Engineer: The target is the GST N-terminal domain of mouse glutathione S-transferase theta-1.

Target sequence: VLELYLDLLSQPCRAIYIFAKKNNIPFQMHTVELRKGEHLSDAFARVNPMKRVPAMMDGGFTLCESVAILLYLAHKYKVPD

Starting binder: MIRGIVVALFAAARSPAYEEHPDFVKSLLSKLIREFRRLLEEGDFERLRAYSTREVRELFEDFMRRPDPEIRRLAREVLEVLDEFEAADAAQ

Modelled complex:
């Protein structure tokens, strides 16, 4: 299952959210509130040791960086450029 | 774009994505070669220098040891472009 760790107040996170929704990509959303410091929690450190959003996890495969995530999703779900 | 490609390749080297999605890795390697060659042709050595590091070279040396011959070939080509860059950079 694709899991996305996003804060929609962040523009790179909105880009991933919109891309996934527009392309009917199924995912589980995990909101990370940067204003409340949730990106600094021990739980999130296991997902992204750099403590940044956006991040994703797909069957044990973890990625950060919005462009890397978009490249992965576009490839996996065969989204034309 | 280039940073995202490199981040994805580091992640792939550490996980089963290489074994489950070899076409993704090949796609990333091909894109990176095109971007590096473009920078070399344009003379944008400052951007290329950021990627000619020990850590990045070790990544592609690791890909050269993988069982898929096309991944090995593409990884070798990345290293060749970086070698061409360093030779050109040293001549300045």
């Amino acid at each position: 299952v694709l899991e996305l760790y996003l804060d929609l107040l962040s523009q790179p996170c909105r880009a991933i959210y919109i891309f996934a929704k527009k392309n009917n990509i199924p995912f589980q959303m995990h909101t990370v509130e940067l204003r409340k410091g949730e990106h600094l929690s021990d739980a999130f450190a296991r997902v992204n040791p750099m403590k940044r959003v956006p991040a994703m996890m797909d069957g044990g495969f973890t990625l950060c960086e919005s462009v890397a995530i978009l490249l992965y999703l576009a490839h996996k779900y065969k989204v034309p450029d | 774009m280039i940073r995202g490609i490199v981040v994805a390749l580091f992640a792939a080297a550490r996980s089963p994505a290489y074994e489950e999605h070899p076409d993704f890795v090949k796609s990333l390697l091909s894109k990176l070669i095109r971007e590096f060659r473009r920078l070399l042709e344009e003379g944008d050595f400052e951007r290329l220098r950021a990627y000619s590091t020990r850590e990045v070279r070790e990544l592609f040396e690791d890909f050269m040891r993988r069982p898929d011959p096309e991944i090995r070939r593409l990884a070798r080509e990345v290293l060749e472009v970086l070698d061409e860059f360093e030779a050109a950079d040293a001549a300045q």

Analyst: Every structure here, and every verdict on whether binding rises, falls or holds, is computed rather than measured.

Engineer: What do G4L and A12K do in the binder's first helix?

Analyst: Predicted affinity decreases sharply. G4 grazes target V67, A68 and L71, and A12 grazes target F61. The mutant has no reliable pose. Larger side chains may crowd the interface, but neither substitution can be blamed alone.

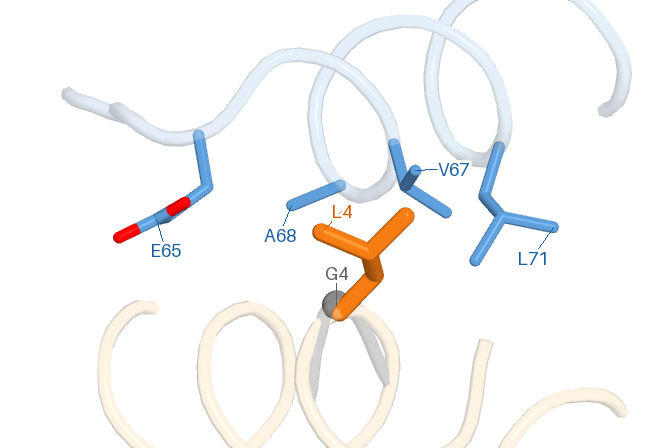
G4L laid onto the parent's pose near target E65, V67, A68 and L71, with the old side chain gray, the new one orange and target residues blue. Throughout, dashed lines are the polar contacts of just the one model drawn; the text goes by what most predictions agree on, which may be fewer bonds.

Engineer: And D23K, in the second helix?

Analyst: Predicted affinity holds about level, so the parent stays. Aspartate and lysine both just brush target H75, which suggests that charge matters little here.

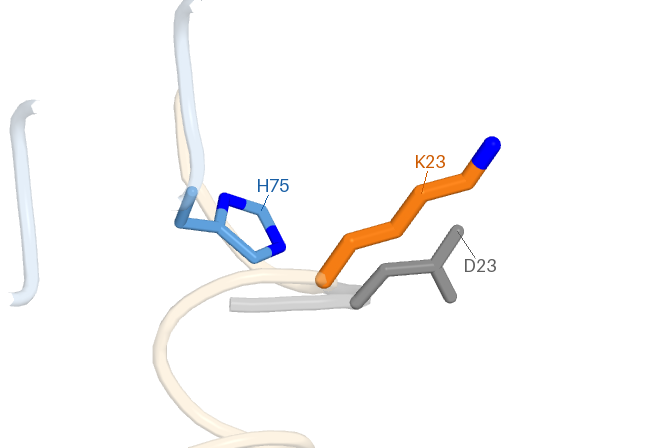
D23K beside target H75.

Engineer: What about its neighbour, with F24I?

Analyst: There is a large decrease in predicted affinity. F24 lies against target L71, Y72 and H75, and its backbone hydrogen-bonds to H75. With isoleucine, no dependable pose emerges. A smaller, branched side chain probably cannot cover this patch as the flat ring does.

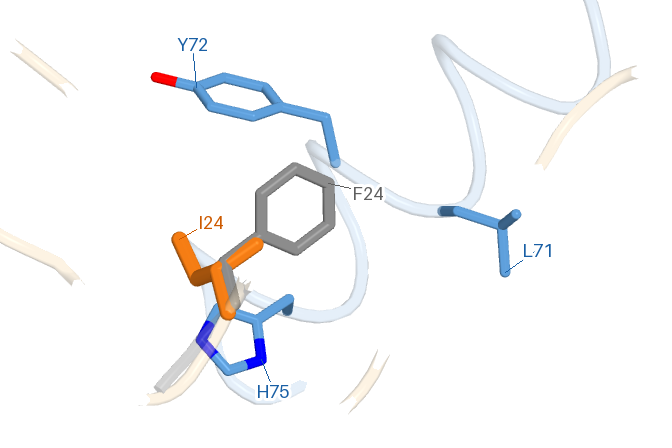
F24I laid onto the parent's pose near target L71, Y72 and H75.

Engineer: How do D23Y and L28N fare together?

Analyst: Predicted affinity decreases steeply. In the parent, D23 lightly touches target H75 and L28 lightly touches target L71, while the mutant cannot be placed with confidence. A polar asparagine beside the target's leucine is a plausible cause, though the tyrosine may contribute.

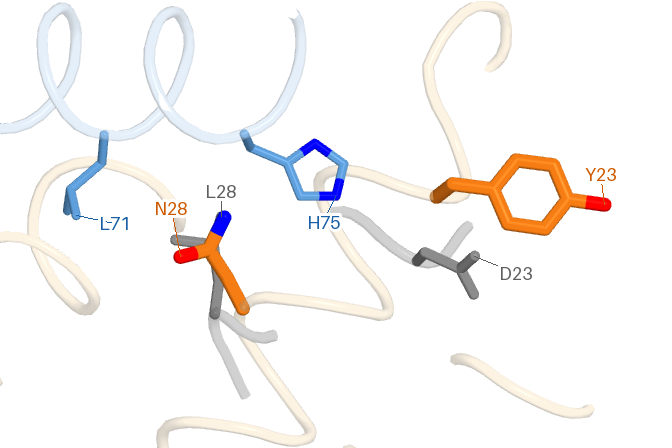
D23Y and L28N with target L71 and H75.

Engineer: Suppose A17V, in the loop between those helices, comes with L28K?

Analyst: That pair greatly decreases predicted affinity. A17 rests on target F61 and L28 skims target L71, but the mutant's pose is uncertain. Lysine brings charge to a nonpolar spot, although valine's effect cannot be separated out.

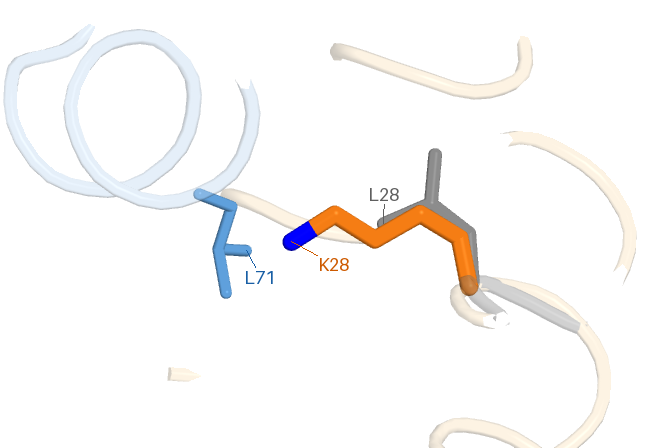
L28K laid onto the parent's pose near target L71.

Engineer: What does A17E do?

Analyst: Predicted affinity increases, and this mutant becomes the parent. Alanine's packing on target F61 gives way to a faint contact between glutamate and target G60. A polar residue may suit this loop, but the contacts do not explain the gain.

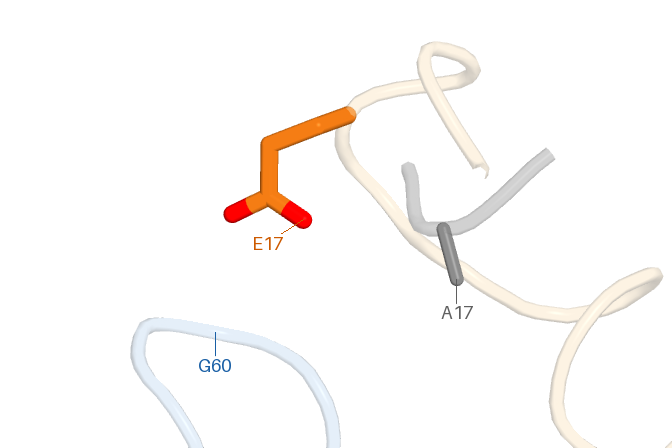
A17E near target G60, with the old binder laid onto the new pose.

Engineer: How about H21L, in the second helix?

Analyst: It increases predicted affinity and joins A17E in the parent. Histidine makes no lasting target contact, whereas leucine packs against target F61. Covering that aromatic ring with a hydrophobic side chain is the likely benefit.

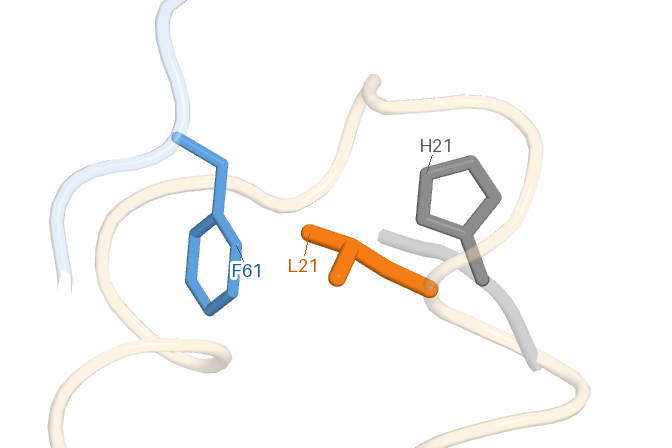
H21L beside target F61.

Engineer: What happens with F24E?

Analyst: Predicted affinity decreases dramatically. By now F24 reaches target F61 as well as L71, Y72 and H75, and glutamate leaves no trustworthy pose. Since isoleucine also does badly, the ring's size and shape probably matter along with its hydrophobicity.

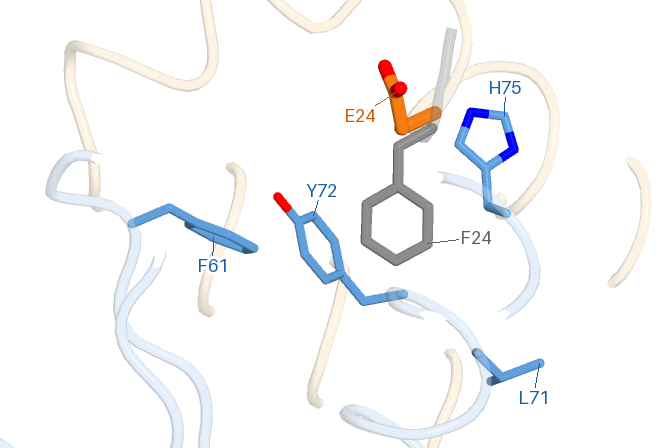
F24E laid onto the parent's pose near target F61, L71, Y72 and H75.

Engineer: And E17S with P22I?

Analyst: Predicted affinity increases, so both carry forward. E17 has no steady contact in this parent, while serine brushes target G60 and F61, and binder S15 gains packing on F61. Neither proline nor isoleucine at 22 keeps contact with the target. The loop may settle better, or the second helix may benefit from losing proline, but the credit cannot be divided.

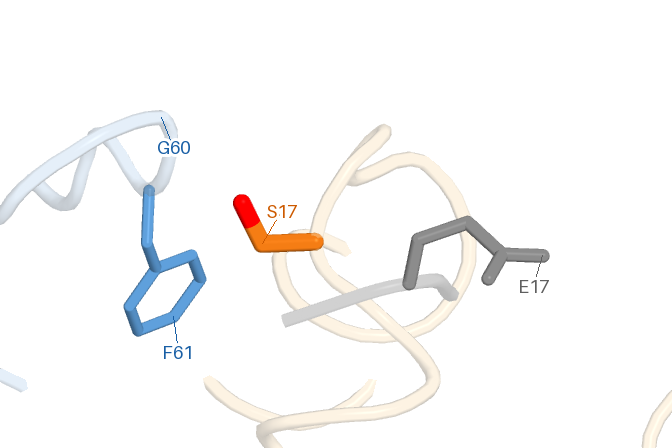
E17S near target G60 and F61.

Engineer: What about P16R, in the same loop?

Analyst: Predicted affinity is essentially unchanged, and the parent is kept. Proline only grazes target G60 and arginine finds no steady partner, so this position seems to contribute little.

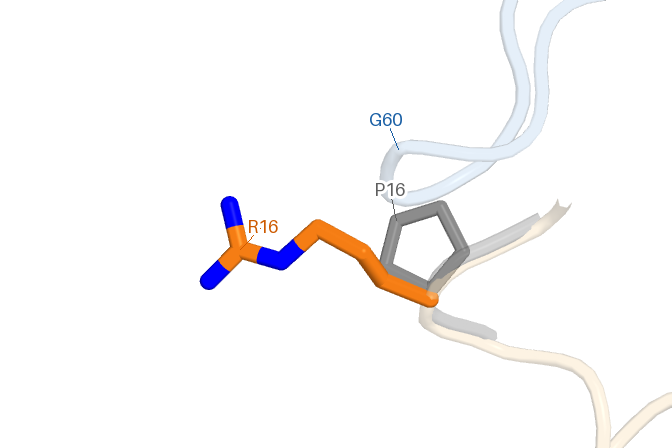
P16R near target G60.

Engineer: What does G4W do?

Analyst: It decreases predicted affinity. Glycine skims target E65, V67, A68 and L71, and tryptophan packs on E65 and V67. Binder S17 gains packing and a hydrogen bond at target G60, but binder R3 loses its salt bridge to E65 and binder V7 loses its packing there. The bulk probably displaces the first helix, which would also fit the G4L mutant.

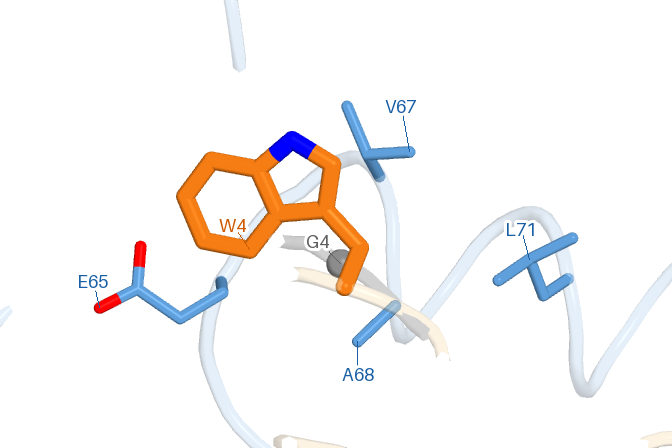
G4W among target E65, V67, A68 and L71.

Engineer: How does I5R do alongside L21I?

Analyst: The decrease in predicted affinity is large. I5 sits against target L71 and L21 against target F61, and no reliable pose remains once both change. Arginine beside a hydrophobic residue is the more drastic change, but its blame is only an inference.

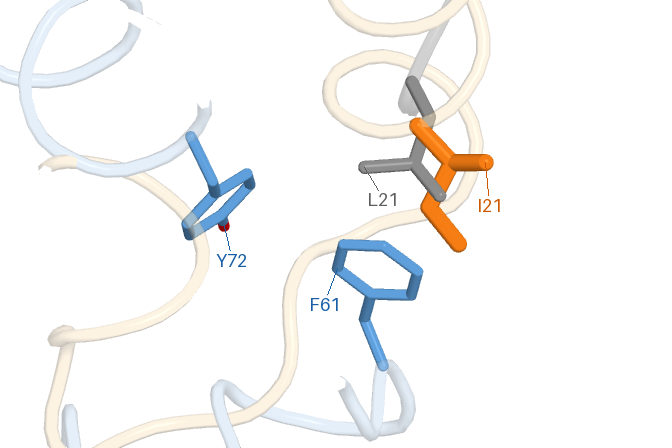
L21I laid onto the parent's pose near target F61 and Y72.

Engineer: And M1E with L21P?

Analyst: Predicted affinity decreases. Glutamate gives up methionine's packing on target L71, while proline keeps target F61 and adds Y72. The pose shifts: binder V7 trades target A68 for V67, and binder R3 loses its salt bridge, despite new contacts from binder A11 and S15. Either lost hydrophobic cover or proline's rigid backbone could be responsible.

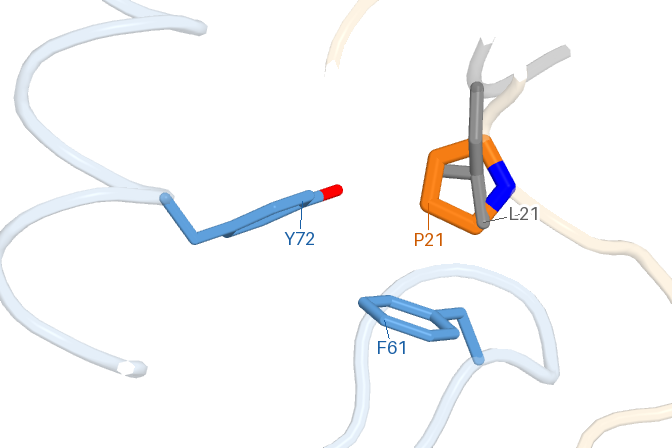
L21P near target F61 and Y72.

Engineer: What about A11V, in the first helix?

Analyst: This one decreases predicted affinity. Valine keeps alanine's contact with target F61 and adds L63, but binder V7 comes away from target A68. The extra bulk seems to prop the helix off the surface.

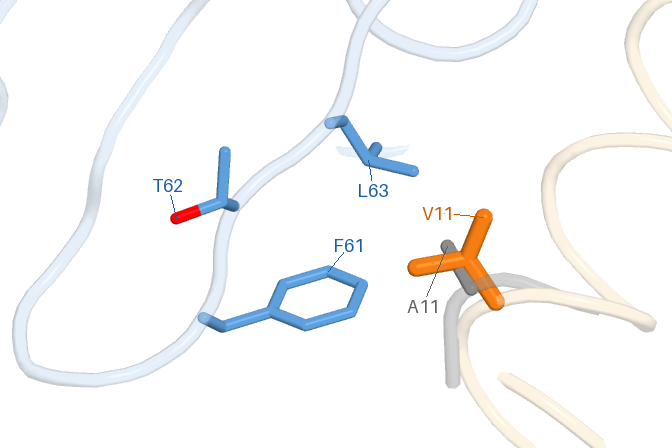
A11V against target F61, T62 and L63.

Engineer: What follows from R3Y?

Analyst: Predicted affinity barely moves, so arginine stays. It forms a salt bridge with target E65 but also sits near the positive target R52. Tyrosine simply packs on E65, so losing the attraction may be offset by that packing and by less repulsion.

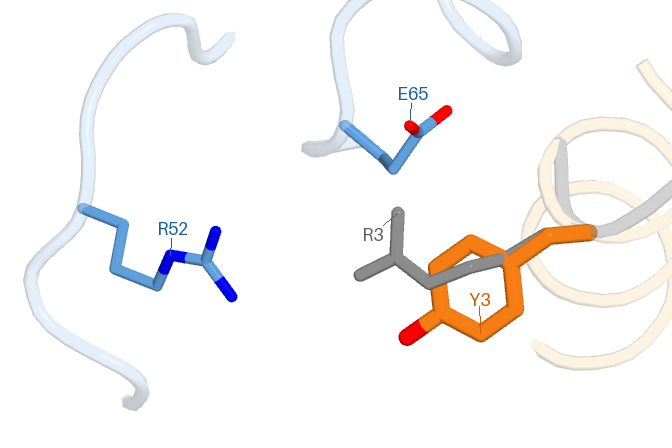
R3Y near target R52 and E65.

Engineer: How about A11L with L28F?

Analyst: Predicted affinity decreases by a wide margin. Position 11 moves from target F61 to L63, while phenylalanine at 28 keeps leucine's packing on target L71. Binder A12 picks up F61, but binder V7 and A8 lose target A68, and binder F24 loses L71. Crowding at 11 would echo A11V, though the larger residue at 28 may add to it.

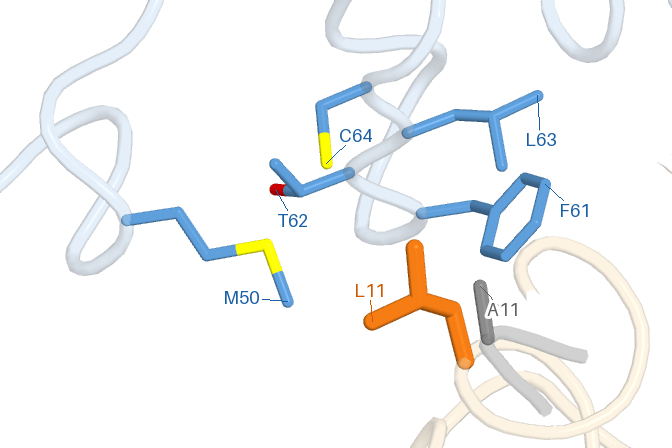
A11L near target M50, F61, T62, L63 and C64.

Engineer: And L28M?

Analyst: There is no real change in predicted affinity, and the parent stands. Methionine packs on target L71 as leucine does, although binder A8 loses target A68 and binder F24 loses L71. A flexible hydrophobic residue of similar size appears to be an adequate substitute.

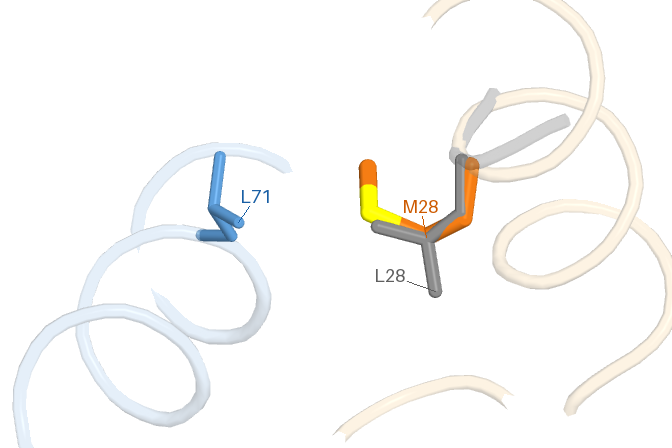
L28M against target L71.

Engineer: What does L21V do?

Analyst: Predicted affinity stays much the same, so leucine remains. Valine still rests on target F61. Binder A12 replaces A11 on that ring, binder S17 gains packing and a hydrogen bond at target G60, and binder A8 loses target A68. These changes seem to balance.

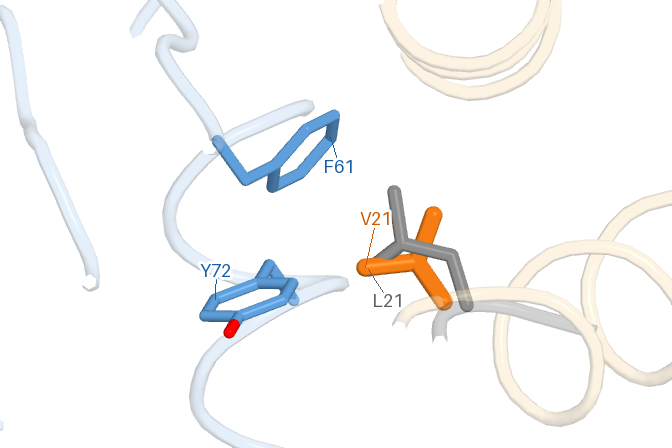
L21V near target F61 and Y72.

Engineer: And D23S with F60L, in the binder's fourth helix?

Analyst: They leave predicted affinity about where it is, and neither is kept. Serine turns aspartate's light touch on target H75 into a hydrogen bond, with no evident benefit. Binder position 60 has no steady target contact as either residue.

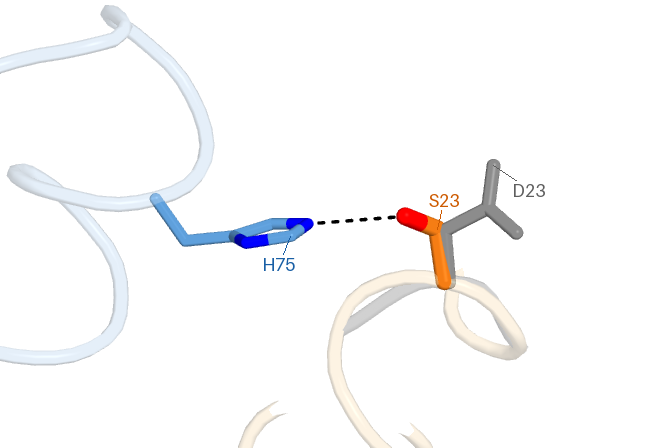
D23S beside target H75.

Engineer: Which design is best overall?

Analyst: It is the parent carrying A17S, H21L and P22I, whose predicted affinity is far above the start's and whose modelled interface is confident.

Final binder: MIRGIVVALFAAARSPSYEELIDFVKSLLSKLIREFRRLLEEGDFERLRAYSTREVRELFEDFMRRPDPEIRRLAREVLEVLDEFEAADAAQ

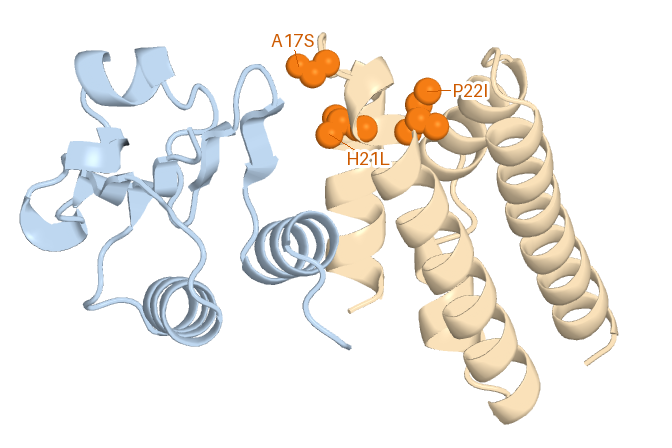
The whole final complex, with the target pale blue, the binder pale orange and side chains that differ from the start as orange spheres.

Engineer: What does this target want from a binder?

Analyst: The predictions favor hydrophobic cover over target F61, L71, Y72 and H75. Binder F24 spans them and is best left as phenylalanine. Position 21 suits leucine or valine against F61, and 28 suits leucine or methionine against L71, where binder M1 and I5 also pack.

Along the first helix they favor small residues, glycine at 4 and alanine at 11, apparently letting binder V7 and A8 lie close to target A68. In the loop, binder S15 rests on F61 and a polar residue suits 17. At the edges, binder R3 pairs with target E65 and binder K31 with target D81, though tyrosine serves about as well at 3, and positions 16 and 23 tolerate change.

They disfavor replacing F24 and adding bulk at 4 or 11, even when that adds contacts. Polar or charged replacements at 1, 5 and 28 also look worth avoiding, although that evidence comes only from paired substitutions.